# Side-chain swaps in a nanobody against SlmA

The target is the nucleoid occlusion factor SlmA from Actinobacillus pleuropneumoniae serotype 7.

Target sequence: MIQPTVKMPKKSVKERQQQVLEVLIGLLNSEDGMQRVTTERLAKAVGVSEGALYRYFPSKTKMFEALIERIEQTLTGYINASKRKENTTASTVKAILYTVIEFARKNPGVTRILTGHALMFEDDQLKARVAKFFDGLEFQFANILQMSKLREGKTFEDERALAGYLVNFCEGQFLRLVRSNFSYNQHQHFEKQWALIKPLFE

Starting nanobody: QWQLVESGGGLVQAGGSLRLSCTASGFLVQFDGMGWYRQTAGNEREWVAFISFLNFIKYADSVKGRFTISRDNAKNTVYLQMNSLKPEDTAVYYCAARDANTKRESWGQGTPVTVSS

The predicted pose of the binder on its target:
Amino acid sequence: MIQPTVKMPKKSVKERQQQVLEVLIGLLNSEDGMQRVTTERLAKAVGVSEGALYRYFPSKTKMFEALIERIEQTLTGYINASKRKENTTASTVKAILYTVIEFARKNPGVTRILTGHALMFEDDQLKARVAKFFDGLEFQFANILQMSKLREGKTFEDERALAGYLVNFCEGQFLRLVRSNFSYNQHQHFEKQWALIKPLFE
Amino acid sequence: QWQLVESGGGLVQAGGSLRLSCTASGFLVQFDGMGWYRQTAGNEREWVAFISFLNFIKYADSVKGRFTISRDNAKNTVYLQMNSLKPEDTAVYYCAARDANTKRESWGQGTPVTVSS
Repeated sequence: MIQPTVKMPKKSVKERQQQVLEVLIGLLNSEDGMQRVTTERLAKAVGVSEGALYRYFPSKTKMFEALIERIEQTLTGYINASKRKENTTASTVKAILYTVIEFARKNPGVTRILTGHALMFEDDQLKARVAKFFDGLEFQFANILQMSKLREGKTFEDERALAGYLVNFCEGQFLRLVRSNFSYNQHQHFEKQWALIKPLFE
Repeated sequence: QWQLVESGGGLVQAGGSLRLSCTASGFLVQFDGMGWYRQTAGNEREWVAFISFLNFIKYADSVKGRFTISRDNAKNTVYLQMNSLKPEDTAVYYCAARDANTKRESWGQGTPVTVSS
């Protein structure tokens, strides 16, 4: 005698896509996060076949692109929070530098992507995507500097050059984090480094 | 010192809606995720929803489709939009945040939600 069964809902494609990305960033965050993430390793960690992964994303390149897009959106939100909270150009720049570097320190997988260490075996278009990420960050800094005239009556000789300097500062910090396996304590160094460059923004 | 400040609780009729807010005293970058729990008298705290720093979202089965968690980093705030409320949703709702480094959880004081028939 067969009893009726209640049909249980299964995970949607969106839920599976989220699961794949969450597992991917988790592998990149781990102590083995410098090792290549193969589709076999990812499928095993998700608990599906490799074929099933490709039903959720057409390629590993698309998985990384989706992660980089989420990183970009998250960081833009933090930058906008700093813009709202800070009253001067200098304090806004300081808050953004601190926040960007702290985000990288707390998120090894993110930093390994942004330095290219997690992309060594991946399609070269991902390196271009990361370059675009940093172009966006540079644009954000340049915009803050350009708006200083309206905000405070201040102008800078070359906003784009100064913005590029700030991006180079961030990228240098990211590389130190990766090389130190995230043991580098930027808190002890950040305030002294900021003190040296603060006059450029006053 | 981290503080989480909740708002939006209250009394609502069944079928109604409420929006809970949780604002952190600092930037959300310090947390690897934030979420909502609820508790009725004499029971353990029940997990409701979670949102990670990269907007990975999860819900308890009992609220899926009715509740929506979201995050606004610019405002340092996490929201819980509660729709189609039922009397069994009556509880004290707690915001919680997990420190990315220590993995310790910080909790708000709670905001009571009462859903009348």

Every structure and outcome here was computed, and none comes from a binding measurement.

## CDR1 and CDR2 along the target's helices

The first variant, V29→L in CDR1, came out far behind the starting design in the prediction. Valine had rested against the target's Y78 and F103, whereas with leucine the model could not place the nanobody reliably. The space beside those rings may be too tight for a longer side chain.

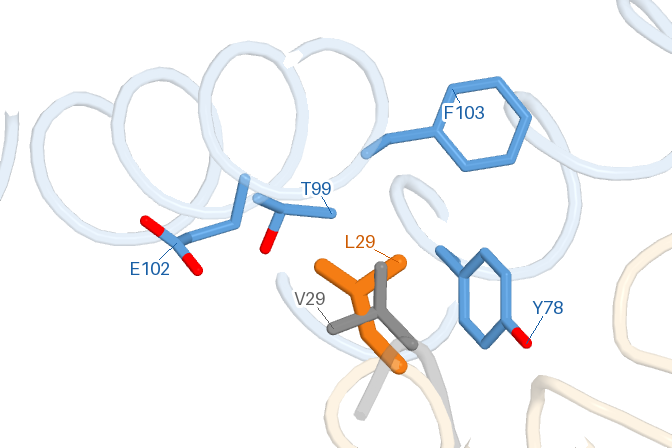
V29→L beside target Y78, T99, E102 and F103, with the old side chain gray, the new one orange and target residues blue. Dashes in these pictures mark polar contacts in a single prediction; the description keeps to bonds found in a majority of the models.

L28→D, also in CDR1, left the prediction about level, and the start remained the current lead. Leucine had only grazed target Y78, and aspartate found no lasting partner in the shifted pose. The leucine apparently contributed little.

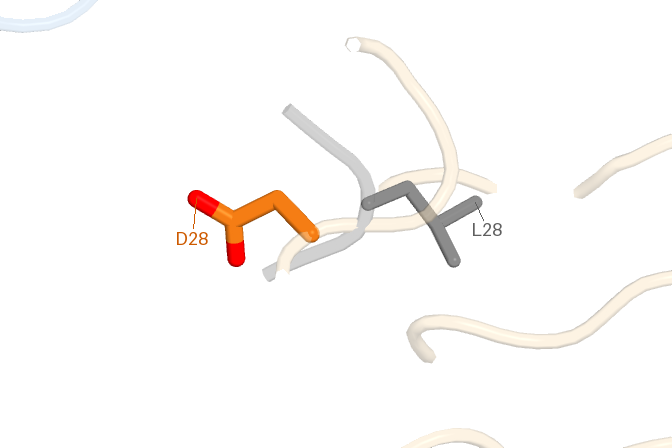
L28→D, with the old binder laid onto the new pose and no target residue close enough to draw.

With I57→H in CDR2, the nanobody was probably less likely to bind, by the model. Both residues hydrogen-bonded to target Q18 through their backbone. The pose shifted and binder K64 settled against target E15, but these contacts do not explain a loss.

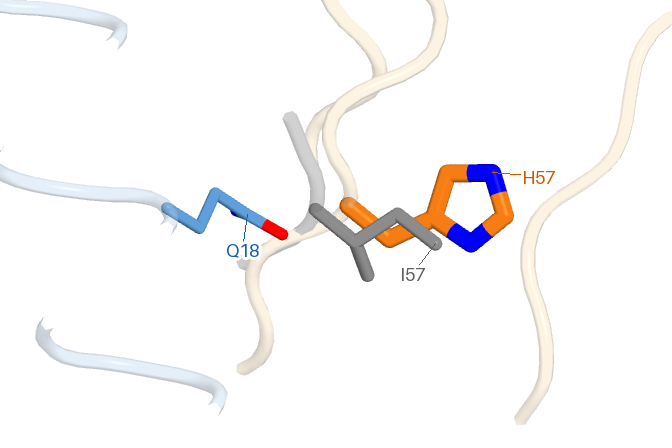
I57→H next to target Q18.

The CDR2 pair L54→V/I57→L fell far behind in the prediction. L54 had lain against target I25, R70 and I71, with a backbone hydrogen bond to R70, and the variant had no dependable pose. A shorter, beta-branched valine might fill that largely nonpolar site poorly, although the effects of the two swaps cannot be separated.

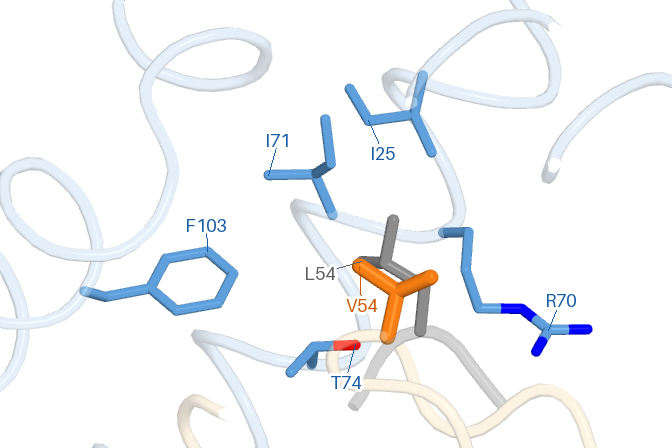
L54→V among target I25, R70, I71, T74 and F103.

In CDR1, L28→D/Q30→K came out ahead in the prediction and became the current lead. Q30 had only brushed target K106. In the shifted pose, K30 lay against target Y78 and made a backbone hydrogen bond to it, while D28 just reached target Y98. Since L28→D alone had made little difference, the gain plausibly came from lysine's long chain meeting the tyrosine ring, perhaps with help from D28.

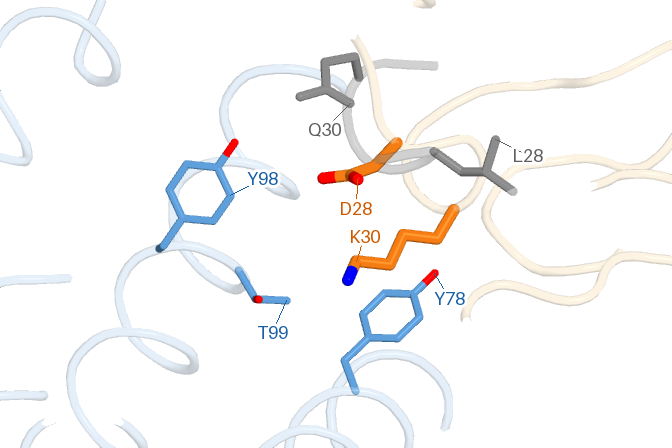
L28→D/Q30→K near target Y78, Y98 and T99, with the old binder laid onto the new pose.

F53→Q/N55→W in CDR2 made binding far less likely, by the model. In the current lead, F53 nestled among target I25, F103, N107 and V110, while N55 hardly met target R70. The variant could not be placed with any certainty. Losing a well-seated ring, adding a bulky one at the edge, or both could have been responsible.

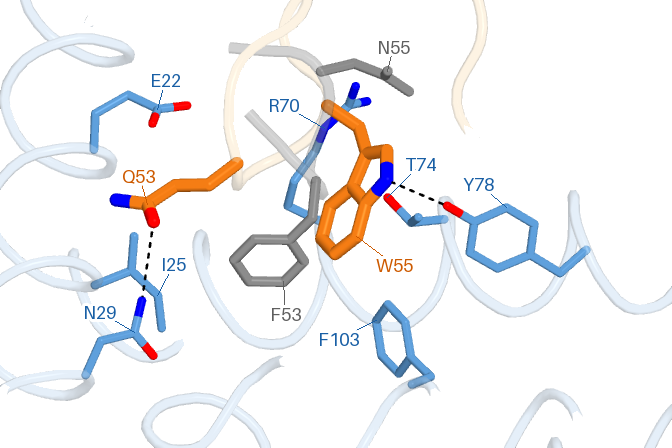
F53→Q/N55→W with target I25, R70, Y78 and F103 among the surrounding residues.

## The contacts around target Q18, E22 and Y78

K58→S in CDR2 edged slightly ahead in the prediction and was carried forward. Lysine had leaned on target E22 and formed a salt bridge with it, while serine made no steady contact. A salt bridge between framework K64 and target E15, seen in the starting design, reappeared. The small gain may reflect this trade of one ion pair for another.

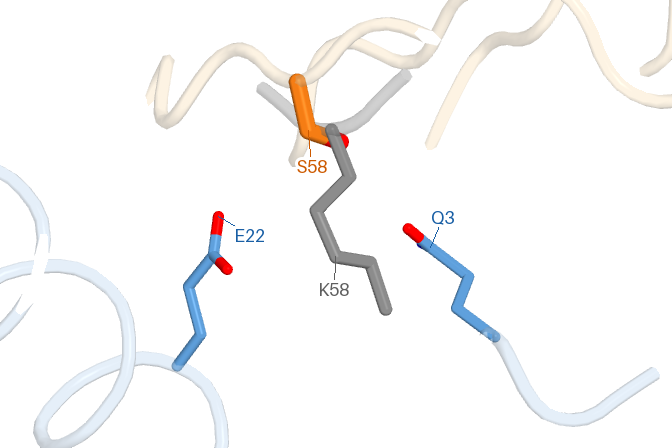
K58→S near target Q3 and E22.

Next door, I57→T finished about even with the current lead in the prediction and was not kept. The backbone hydrogen bond to target Q18 survived, as it had with histidine. Changes elsewhere may have cancelled out: binder D28 gained a hydrogen bond to target Y98, for example, while binder K64 lost its salt bridge.

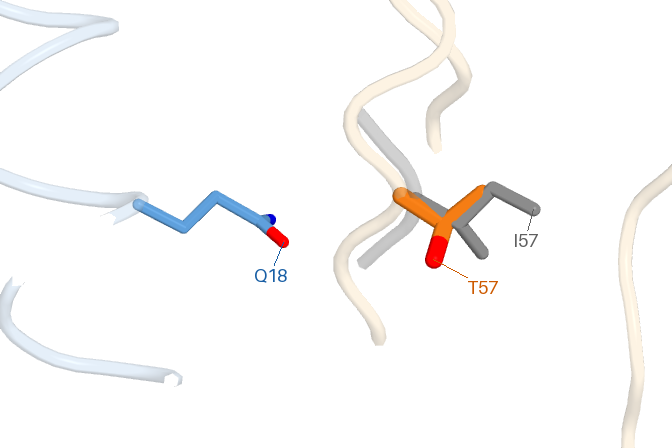
I57→T beside target Q18.

Back in CDR1, K30→I was less likely to bind, by the model. Isoleucine kept both kinds of contact with target Y78, so any cost seemed to be indirect. Binder D28 gained contact with target Y98 but came close to the like-charged target E102. Polar links from binder N55, K64 and N101 to target R70, E15 and K106, respectively, were lost. Branching next to the backbone may have altered how the loop sat.

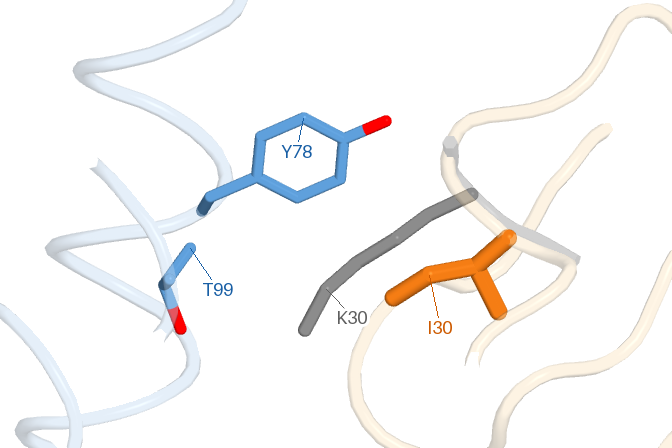
K30→I next to target Y78 and T99.

The prediction hardly moved for F56→K in CDR2, so phenylalanine stayed. Its ring had covered target Q18, L21, E22 and R70, whereas lysine reached only Q18 and E22. Binder S52 gained a hydrogen bond to target E22, while binder N55 and I57 lost their backbone bonds to the target. This partly polar, acidic patch seemed able to accept a long cationic chain in place of a ring.

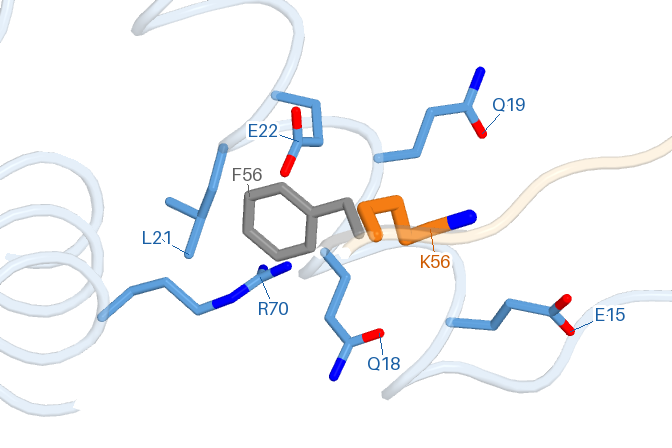
F56→K among target E15, Q18, Q19, L21, E22 and R70.

## The target's N-terminus and the surface around F103

G33→D in CDR1 put the design ahead in the prediction and joined the current lead. Glycine had made no steady contact, and aspartate only skimmed target I2. Elsewhere, binder Y37 and E105 gained hydrogen bonds to the backbone of target Q3 and M1, respectively, and binder L54 reached target F103. Replacing a flexible glycine may have steadied the surface that received the target's N-terminal tail.

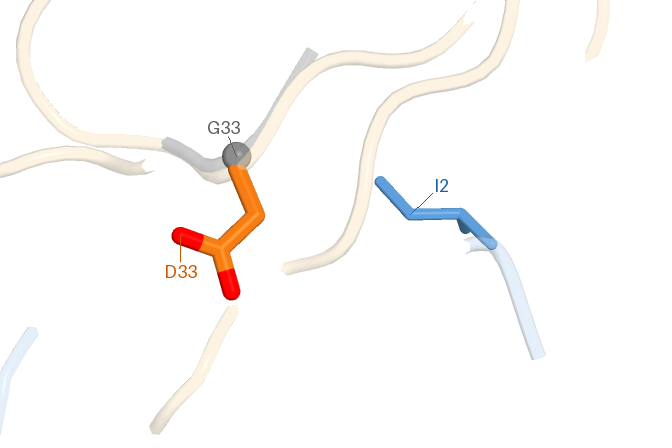
G33→D beside target I2.

K30→M in CDR1 was about as likely to bind as the current lead, by the model, and lysine was retained. Methionine preserved the packing and backbone hydrogen bond with target Y78, though binder Y37 and L54 lost some contacts. Taken with the isoleucine result, this suggested that a long, unbranched chain mattered more here than a positive charge.

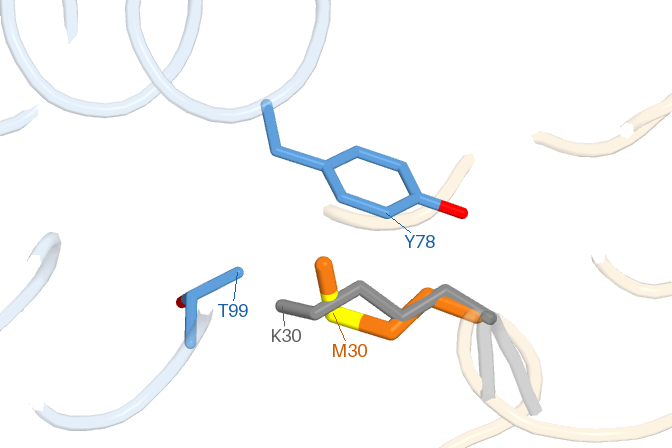
K30→M near target Y78 and T99.

The neighbouring swap F31→H came out behind in the prediction. Phenylalanine had fitted against target T99, E102, F103 and K106. Histidine kept the last two and reached target Y78, while framework Y37 lost its hold on target M1 and I2. The smaller, more polar ring was probably a poorer match for the nonpolar parts of this helix face.

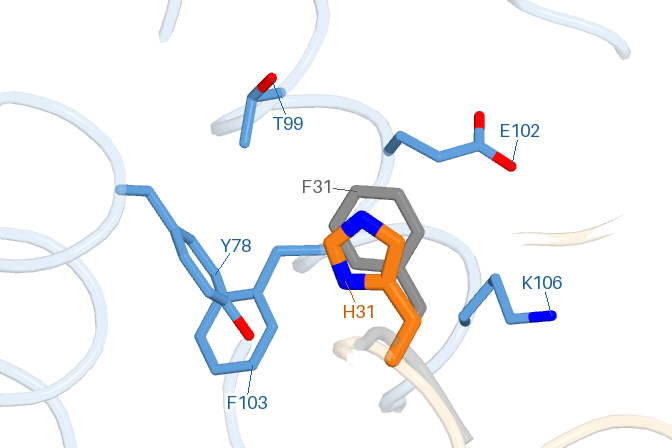
F31→H among target Y78, T99, E102, F103 and K106.

At the same position, F31→S left the nanobody far less likely to bind, by the model. Of the ring's partners, serine kept only target K106, adding a hydrogen bond to target N107. Binder D32 also lost its salt bridge to target K106, and binder L54 lost contact with target F103. The deeper drop than with histidine fitted a need for a large hydrophobic side chain.

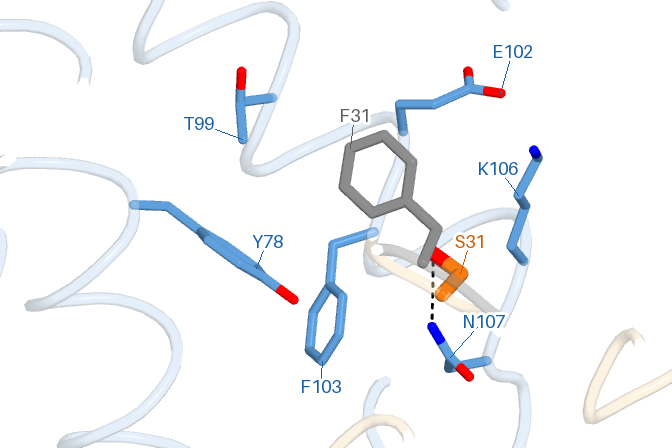
F31→S with target Y78, T99, E102, F103, K106 and N107.

D33→Q/E105→R, spanning CDR1 and CDR3, landed behind the current lead in the prediction. Binder E105 had rested on target M1 and hydrogen-bonded to the backbone of M1 and I2, and binder D33 had lightly touched I2. Neither replacement held a steady contact, and binder Y37 lost its bonds to the same two residues. Arginine cannot accept hydrogen bonds from backbone amides as glutamate can, which may explain the loss, but neither swap was tested alone.

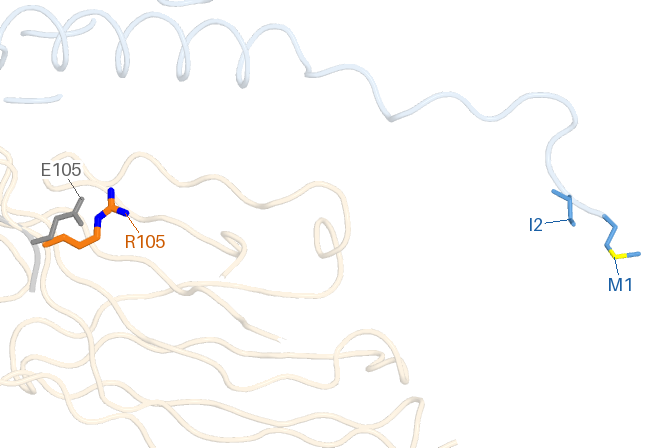
E105→R beside target M1 and I2.

On its own, F53→Q in CDR2 probably came out behind in the prediction. Glutamine stayed against target F103 and N107, and added a hydrogen bond to N107 and a backbone one to target Y78. It gave up target I25 and V110, and the new polar bonds may not have repaid that hydrophobic contact. The milder outcome hinted that N55→W had contributed to the earlier pair's large drop, although the current lead had changed in between.

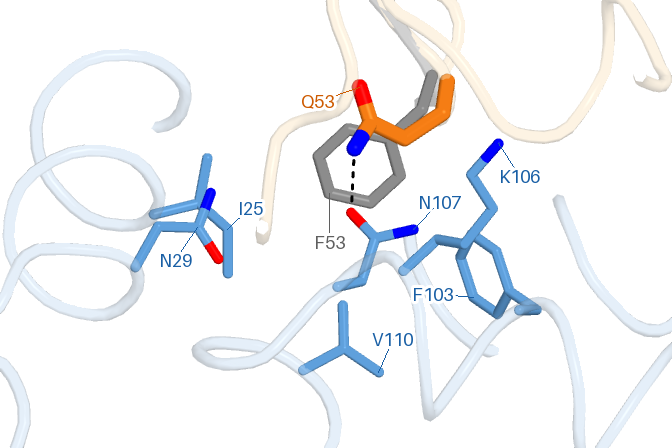
F53→Q among target I25, N29, F103, K106, N107 and V110.

## The whole interface

The best design carried L28→D/Q30→K/G33→D/K58→S. It came out far ahead of the start in the prediction, with an interface modelled at moderate confidence.

Final nanobody: QWQLVESGGGLVQAGGSLRLSCTASGFDVKFDDMGWYRQTAGNEREWVAFISFLNFISYADSVKGRFTISRDNAKNTVYLQMNSLKPEDTAVYYCAARDANTKRESWGQGTPVTVSS

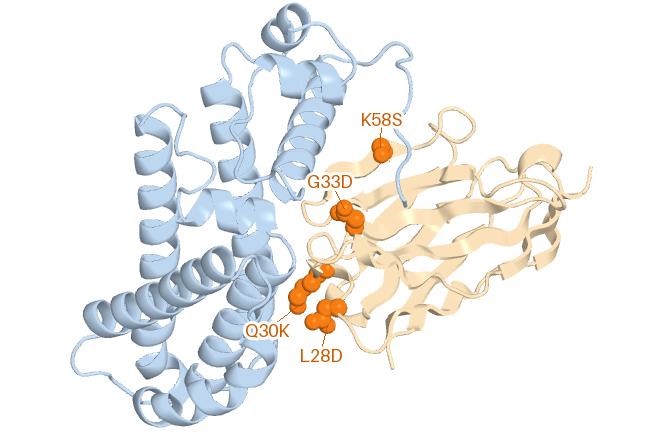
The final complex, with the target pale blue, the binder pale orange and side chains that differ from the start as orange spheres.

Against SlmA, the predictions favored a hydrophobic centre, with binder F31 and probably F53 around target F103. They also favored valine over leucine at binder position 29, and a long, unbranched lysine or methionine at 30 against target Y78. Binder L54 looked worth keeping, though it was changed only in a pair.

Toward the target's N-terminal tail, the model preferred aspartate to glycine at binder position 33, with binder Y37 and E105 bonding to the tail's backbone. Binder D32 and D99 paired with target K106 but were never varied. The edges were more forgiving: binder position 28 accepted aspartate, 56 lysine and 57 threonine, and serine was slightly preferred at 58.

The predictions argued against smaller, polar residues at binder position 31 and probably 53, against isoleucine at 30, and probably against histidine at 57. They also disfavored the pairs L54→V/I57→L and F53→Q/N55→W, and giving up both acidic side chains near the target's tail with D33→Q/E105→R.